The binder covers a mostly loop-built surface of an Actinomycetes oxidoreductase, where aromatic and acidic side chains lie beside a short helical stretch. It is a 75-residue minibinder that makes most of its contacts through its second helix, the following loop and its third helix. All structures and outcomes here come from computation, not experiment.

Target: MPTHSNAQLAGRTAIVTGAGRGIGESIAVTLADRGAEVMVVGRSLEPLNATVAAIEAKGGQAFAVPADISTSADVAVAVEAAMRRWGRIDVLVNNAAIFDEPPFFDLDEETFSTTFGINVTGTFLLSQAVARHMAAAGKGSIVHISSIDALGADGPFTAYTATKAAVVSLARTMTMELAPLGIRVNCVAPGFVNTDMVHKTSTPNVLDHMLNDFTRVPMRRLVEPEEIGAAVAFLASDDASAITGINLVVDGGLTSNLFVMETLPEPMIPLGENS

Starting binder: MDEEQQEVIEELTEEVIETLREEGFSEEEVEFYVREMTFLIIRMFDFNEDGDVKPENLRKLVKYLIRQIIAMRKQ

Predicted complex (target, then binder):
């Protein structure tokens, strides 16, 4: 029984990967708030159970499946669980990814390959398995979580950024083949998001900057995790019925700025003086 | 992020602060670069499914950043 005013996804079934923490948890909670039943997927059961508990505490429905989507065997386990519970899969959100690498000259072949194996191959394998069921039903929505790093570099992150560009490109190819089958495929690209990590790792001065006047971002603030969830919910819904193959950037305007007076310590236009 | 990872981040933050002070950076400059380091670290943890970033990769990232910061000032 959804308890929220927006039943945009009422009666829908959704798989969310990487759902035990961070953005993935917020996506799962948001889809459930909008009326979807959610299967939360990740490698560790304890964080997934916490996400399920948060959804159920708000009157939503969810269940957890521990799985490593980089393997065909675990993909099959996850899809079988969804099909046994629901008999259909309406929405797939590919959020699971790894991001753990040294700078360019220290990056070894194993780390590069593992990053692609999880971020690209895993996304492909789960999407393929789920899309077979969506195609049989003639309906589906797949959302890949990309990144602003698909569009530009924000650090020495060779493997990760390459995988996020690959994911955006994958959505286009999937659109060509899957749209005639009633399946839409889109990406959401987060910018800098106000997660628990921001609060756990920031010194007081860094936290104040990010929360109150984040000058790197045109909106002057972090994106809220719920704003990522809302974008995903929109792309999953029938309101997005003619939208497929896009990369929807949710970054507060960050990547729209091609010229940067980036070192100014104060706004170029004083805030609040025009009100 | 577990207690060991948090201790590594705190140690690396202190290393950045001490190194930049020794190189003659002002306190305002040090604060700015600590913020930049913090952004990159947060992204690695937030976009890693398990939240399990290897301490050695964090050390290599910070070492790289310090080198870049110092090199930019000498221009």
């Amino acid at each position: 029984m959804p308890t929220h005013s927006n039943a945009q996804l009422a009666g829908r079934t959704a798989i969310v990967t990487g759902a035990g923490r961070g953005i993935g948890e917020s996506i799962a909670v948001t889809l459930a708030d909008r009326g979807a039943e959610v299967m939360v997927v990740g490698r560790s059961l304890e964080p997934l159970n916490a996400t399920v508990a948060a959804i159920e505490a708000k009157g939503g429905q969810a269940f957890a499946v521990p799985a490593d989507i980089s393997t065909s065997a675990d993909v099959a386990v996850a899809v079988e669980a969804a099909m046994r519970r629901w008999g259909r899969i309406d929405v797939l959100v590919n959020n699971a990814a790894i991001f753990d690498e040294p700078p360019f000259f220290d990056l070894d072949e194993e780390t590069f390959s593992t990053t692609f194996g999880i971020n690209v191959t895993g996304t492909f394998l789960l999407s393929q398995a789920v899309a077979r069921h969506m195609a049989a039903a003639g309906k589906g929505s797949i959302v890949h979580i990309s990144s602003i790093d698909a569009l530009g570099a924000d650090g020495p992150f060779t493997a990760y950024t390459a995988t996020k560009a690959a994911v955006v490109s994958l959505a286009r190819t999937m659109t060509m083949e899957l749209a005639p089958l009633g399946i839409r495929v889109n990406c959401v690209a987060p910018g800098f998001v106000n997660t628990d990590m921001v609060h756990k790792t920031s010194t007081p001065n860094v936290l104040d900057h990010m929360l109150n006047d984040f000058t790197r971002v045109p909106m002057r603030r972090l994106v809220e995790p719920e704003e990522i969830g809302a974008a995903v919910a929109f792309l999953a819904s029938d309101d997005a019925s003619a939208i497929t193959g896009i990369n929807l950037v949710v970054d507060g305007g960050l990547t729209s700025n091609l010229f940067v007076m980036e070192t100014l310590p104060e706004p170029m236009i004083p805030l609040g003086e025009n009100s | 992020m577990d207690e060991e990872q948090q201790e590594v981040i705190e140690e690396l933050t202190e290393e950045v602060i001490e190194t930049l002070r020794e190189e003659g950076f002002s306190e305002e400059e040090v604060e700015f670069y600590v913020r930049e380091m913090t952004f990159l670290i947060i992204r690695m943890f937030d976009f890693n499914e398990d939240g399990d970033v290897k301490p050695e990769n964090l050390r290599k990232l910070v070492k790289y950043l310090i080198r870049q910061i110092i090199a930019m000032r000498k221009q």

Each mutant is built on and compared with the incumbent, the best design so far.

## Mutant 1: F47E

Binder Phe47 sits in helix 2, against target Ile23, Phe99, Tyr160 and Pro190. Glutamate is predicted to be tolerated, and the incumbent stays. Glu47 gives up Ile23 and Pro190 but keeps the two aromatics and hydrogen-bonds to Tyr160, which may offset the lost nonpolar contact.

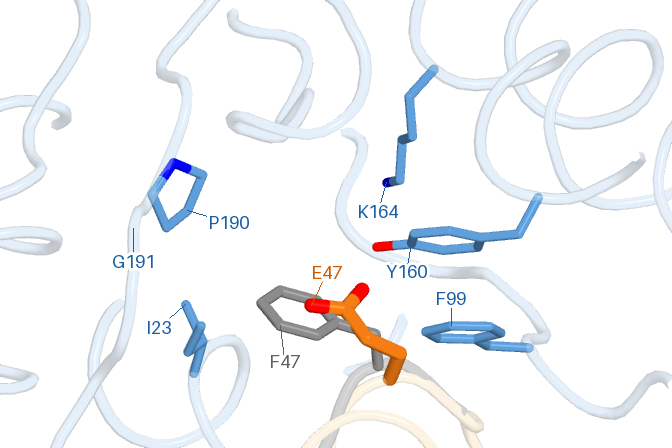
F47E near target Phe99 and Tyr160, with the old side chain gray, the new one orange and target residues blue. Only one of the repeated predictions is pictured each time, with dashes for its possible hydrogen bonds; some don't hold up in repeat predictions, and the text doesn't count them.

## Mutant 2: M44Y

Binder Met44, in helix 2, lies against target Phe99, Asp100 and Phe157. With tyrosine, predicted affinity decreases. Tyr44 hydrogen-bonds to Asp100 but loses Phe157, and binder Arg43 loses its bond to target Ser147. A rigid ring probably fits here less well than a flexible chain.

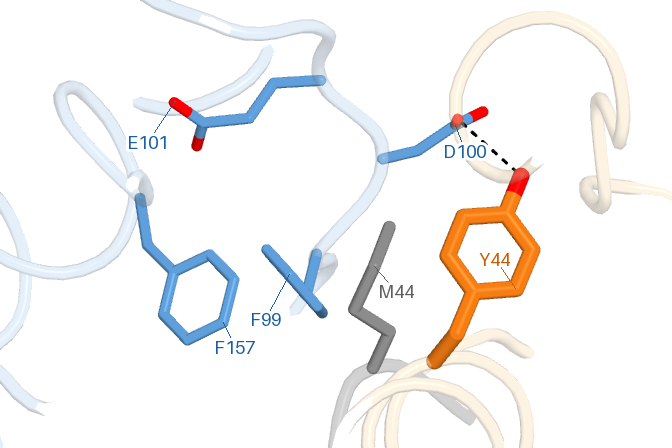
M44Y beside target Phe99, Asp100 and Phe157.

## Mutant 3: F47L

Leucine now replaces the binder ring that touches target Ile23, Phe99, Tyr160 and Pro190. This mutant ranks worse. Like glutamate, Leu47 keeps only Phe99 and Tyr160, but it offers no hydrogen bond in return, which may explain the difference.

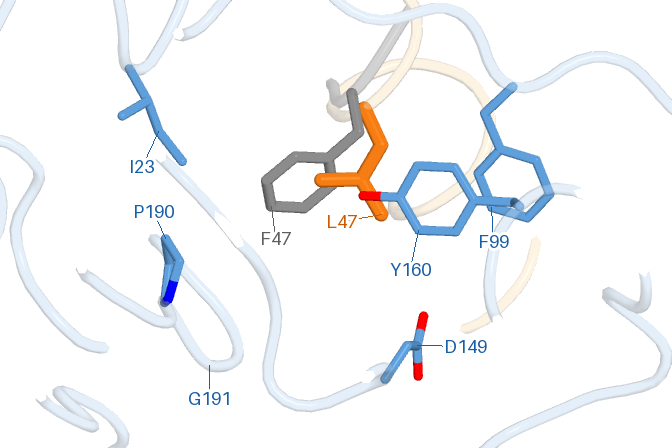
F47L among target Ile23, Phe99, Tyr160 and Pro190.

## Mutant 4: R43V

From helix 2, binder Arg43 forms salt bridges with target Asp149 and Asp154, hydrogen-bonds to Ser147 and the Gly191 backbone, and touches Phe192. Valine is predicted to be severely damaging. No reliable bound arrangement emerges, so there are no new contacts to inspect. Valine is plausibly too short for this site, and its branching suits helices poorly.

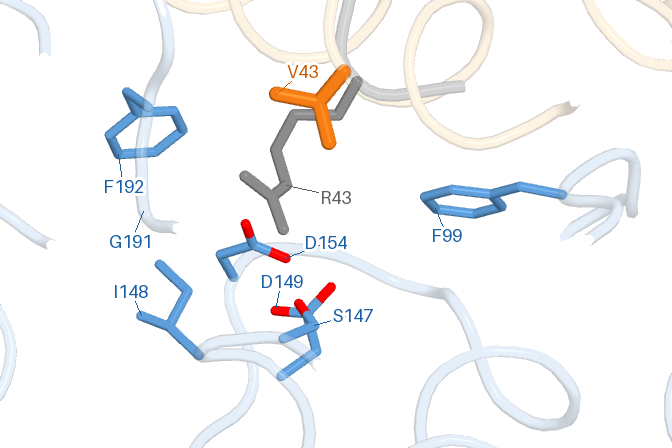
R43V laid onto the earlier design's pose, near target Asp149, Asp154 and Phe192.

## Mutant 5: I9L/E36M/K60P

Binder Ile9 (helix 1) grazes target Thr201, Glu36 (helix 2) pairs with target Arg216, and Lys60 (helix 3) rests on target Pro102 and Asp106. The trio comes out behind in the prediction. Leu9 settles against Thr201, but the salt bridge disappears and Pro60 hardly reaches the target. The lost charge pair or a proline-strained helix could be responsible.

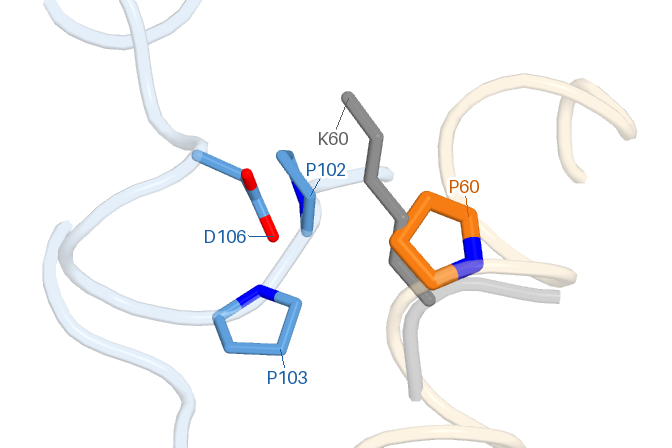
K60P opposite target Pro102, Pro103 and Asp106.

## Mutant 6: V16F

Binder Val16, in helix 1, has no lasting contact with the target. Phenylalanine is predicted to be advantageous, and this mutant becomes the incumbent. Phe16 makes no lasting contact either, though binder Leu40 picks up target Asp154 and Gly155. Direct contacts don't explain the gain, which might reflect altered packing within the binder.

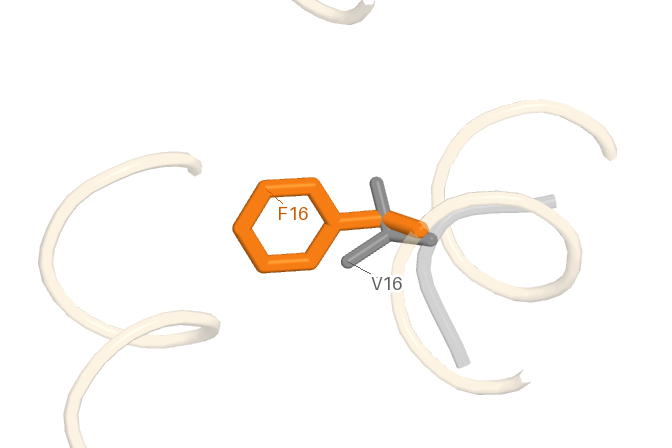
V16F, with no target residue close enough to draw.

## Mutant 7: F39M

Binder Phe39, in helix 2, meets target Phe192, Met210 and Phe214. Predicted affinity increases with methionine, so the replacement is carried forward. Met39 keeps those partners and adds Arg216, while binder Ile42 gains target Met210. A flexible hydrophobic chain may follow this patch more closely than a ring.

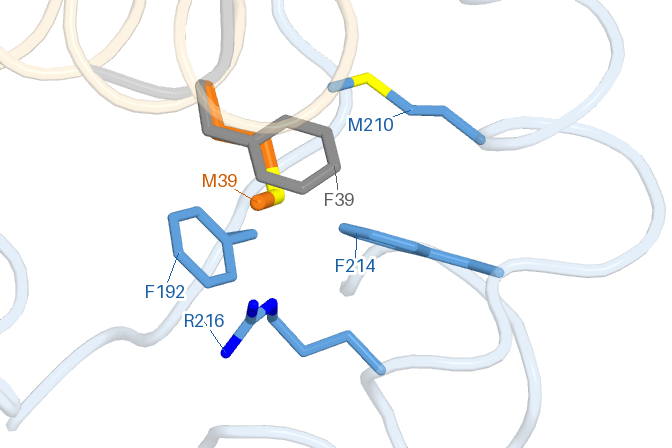
F39M with target Phe192, Met210, Phe214 and Arg216.

## Mutant 8: M44W/K54R/N57W

Binder Met44 touches target Phe99, Asp100 and Phe157. Binder Lys54 (loop) and Asn57 (helix 3) both hydrogen-bond to that Asp100, Lys54 through its backbone. The combination ranks far worse and yields no trustworthy complex. Two tryptophans may crowd the target loop, consistent with the tyrosine result, but no single replacement can be blamed.

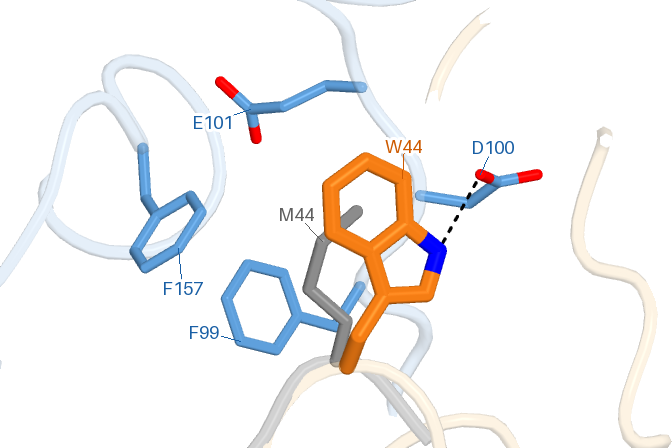
M44W near target Phe99, Asp100, Glu101 and Phe157.

## Mutant 9: R35Y/D46S/E49S/G51Y

In helix 2, binder Arg35 hydrogen-bonds to target His209 and Asp46 to target Thr195. In the binder loop, Glu49 pairs with target Arg43, and Gly51 skims target Arg21. Predicted affinity is essentially unchanged, and the set is dropped.

Tyr35 adds target Phe214, Ser46 keeps the Thr195 bond, and Tyr51 spreads over target Arg43, Ala97, Ile98 and Ile118. The His209 bond and the salt bridge from binder position 49 are lost, so gains and losses may cancel.

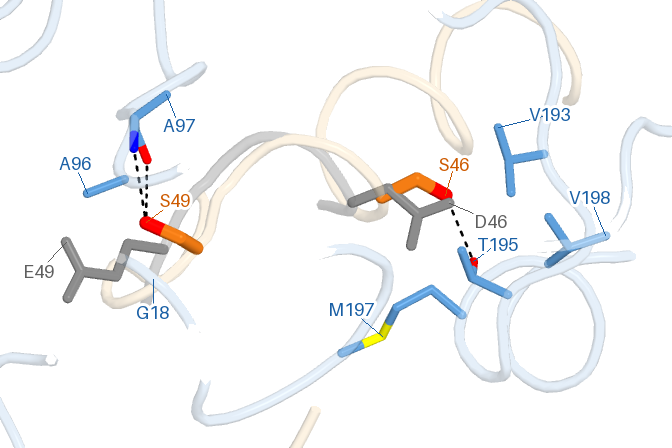
E49S and D46S with target Gly18, Ala97, Thr195 and Met197.

## Mutant 10: V34E/R35A/F47A

In helix 2, binder Val34 touches target Val206, Arg35 engages Val206 and His209, and Phe47 still contacts Ile23, Phe99, Tyr160 and Pro190. This set comes out ahead in the prediction and becomes the incumbent.

Glu34 adds a hydrogen bond to target Thr203, Ala35 keeps only Val206, and Ala47 keeps Phe99 and Tyr160. Binder Asn48 gains a bond to the target Phe99 backbone, as it did with Glu47 but not Leu47. New polar contacts may outweigh the lost bulk, though the credit can't be divided.

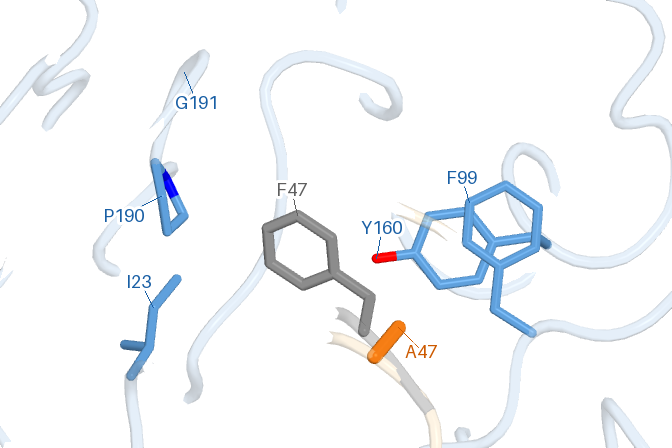
F47A facing target Ile23, Phe99, Tyr160 and Pro190.

## Mutant 11: E31W

Binder Glu31, in helix 2, leans on target Asn205. Tryptophan ranks about level and is not kept. Trp31 touches His209 instead, apparently an even trade.

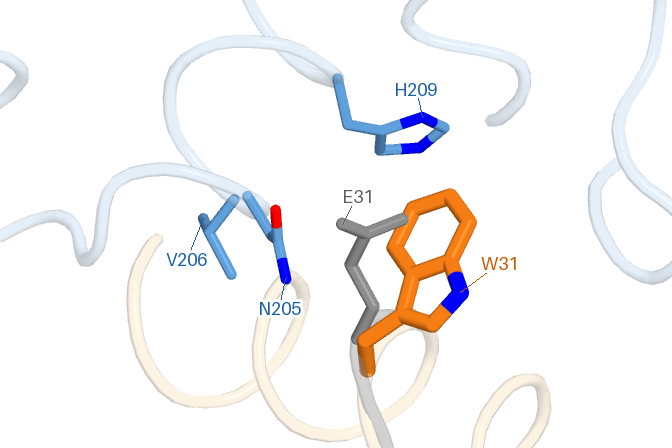
E31W alongside target Asn205, Val206 and His209.

## Mutant 12: E31L/T38Q/R43M/F45L

Along helix 2, binder Glu31 touches target Asn205, and Thr38 touches Ser202, Val206 and Met210. Binder Arg43 holds its salt bridges to target Asp149 and Asp154, and Phe45 rests on target Met197. The combination ranks better, and all four replacements carry forward.

Leu31 spans target Asn205, Val206 and His209, Gln38 hydrogen-bonds to both the side chain and backbone of Thr201, and Leu45 retains Met197. Met43 keeps only Phe192, so those salt bridges are dispensable in this setting. Given the valine result, length may matter more than charge here, although the other replacements could be masking a cost.

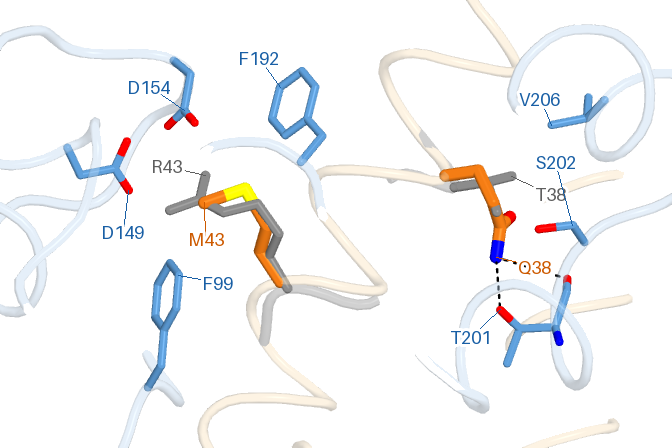
R43M and T38Q with target Asp149, Asp154, Phe192, Thr201 and Val206.

## Mutant 13: I42A

Binder Ile42, in helix 2, contacts target Met197 and Val198. The prediction tolerates alanine, leaving the incumbent in place. Ala42 keeps both partners and binder Met39 now reaches Val198, perhaps making up for the missing volume.

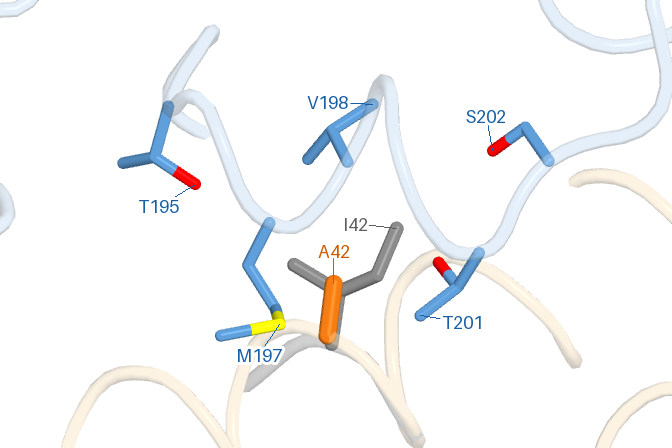
I42A next to target Met197 and Val198.

## Mutant 14: E28K

Binder Glu28, in helix 2, has no persistent target partner. Reversing its charge leaves predicted affinity about the same, and the replacement is not kept. Lys28 hydrogen-bonds to Asn274 near the target's C-terminus, probably too peripheral a contact to matter.

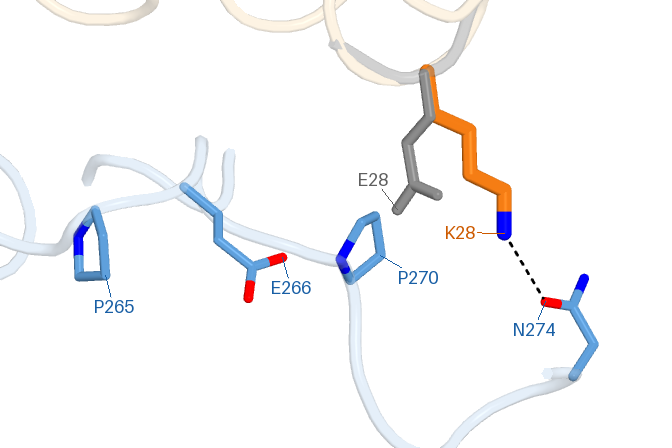
E28K near target Pro265, Glu266, Pro270 and Asn274.

## What the predictions favor

The best design is mutant 12, which carries V16F/E31L/V34E/R35A/T38Q/F39M/R43M/F45L/F47A. It ranks far better than the start, with a confidently predicted interface.

Final binder: MDEEQQEVIEELTEEFIETLREEGFSEEEVLFYEAEMQMLIIMMLDANEDGDVKPENLRKLVKYLIRQIIAMRKQ

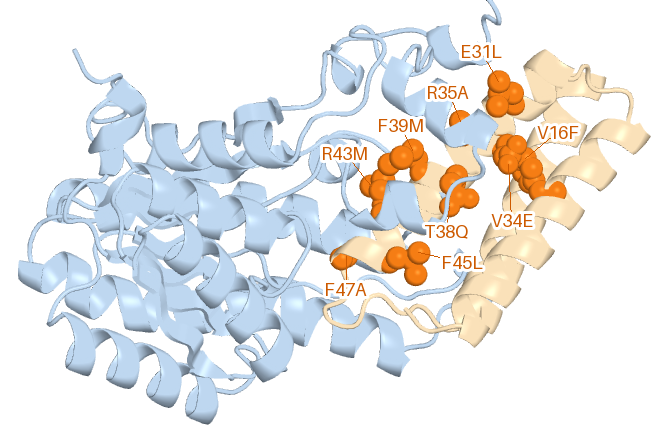
The final complex, with the target pale blue, the binder pale orange and side chains that differ from the start as orange spheres.

The predictions favor long, flexible side chains in the middle of binder helix 2: Met39 against target Phe192, Met210 and Phe214, Met43 against Phe192, and Met44 against Phe99 and Phe157. Toward the target's Thr201 to His209 stretch, they favor binder Leu31 and hydrogen-bonding Glu34 and Gln38, all supported only in combinations. Binder Phe16 helps without a steady target contact, and positions 42 and 47 can be small.

The best design also retains binder Glu36 against target Arg216, Asp46 against Arg21 and Thr195, Glu49 against Arg43, and Asn57 against Asp100. On the binder, the predictions argue against valine at 43, tyrosine at 44 and leucine at 47. Tryptophans at 44 and 57, methionine at 36 and proline at 60 are suspect too, though each was tested only alongside other replacements.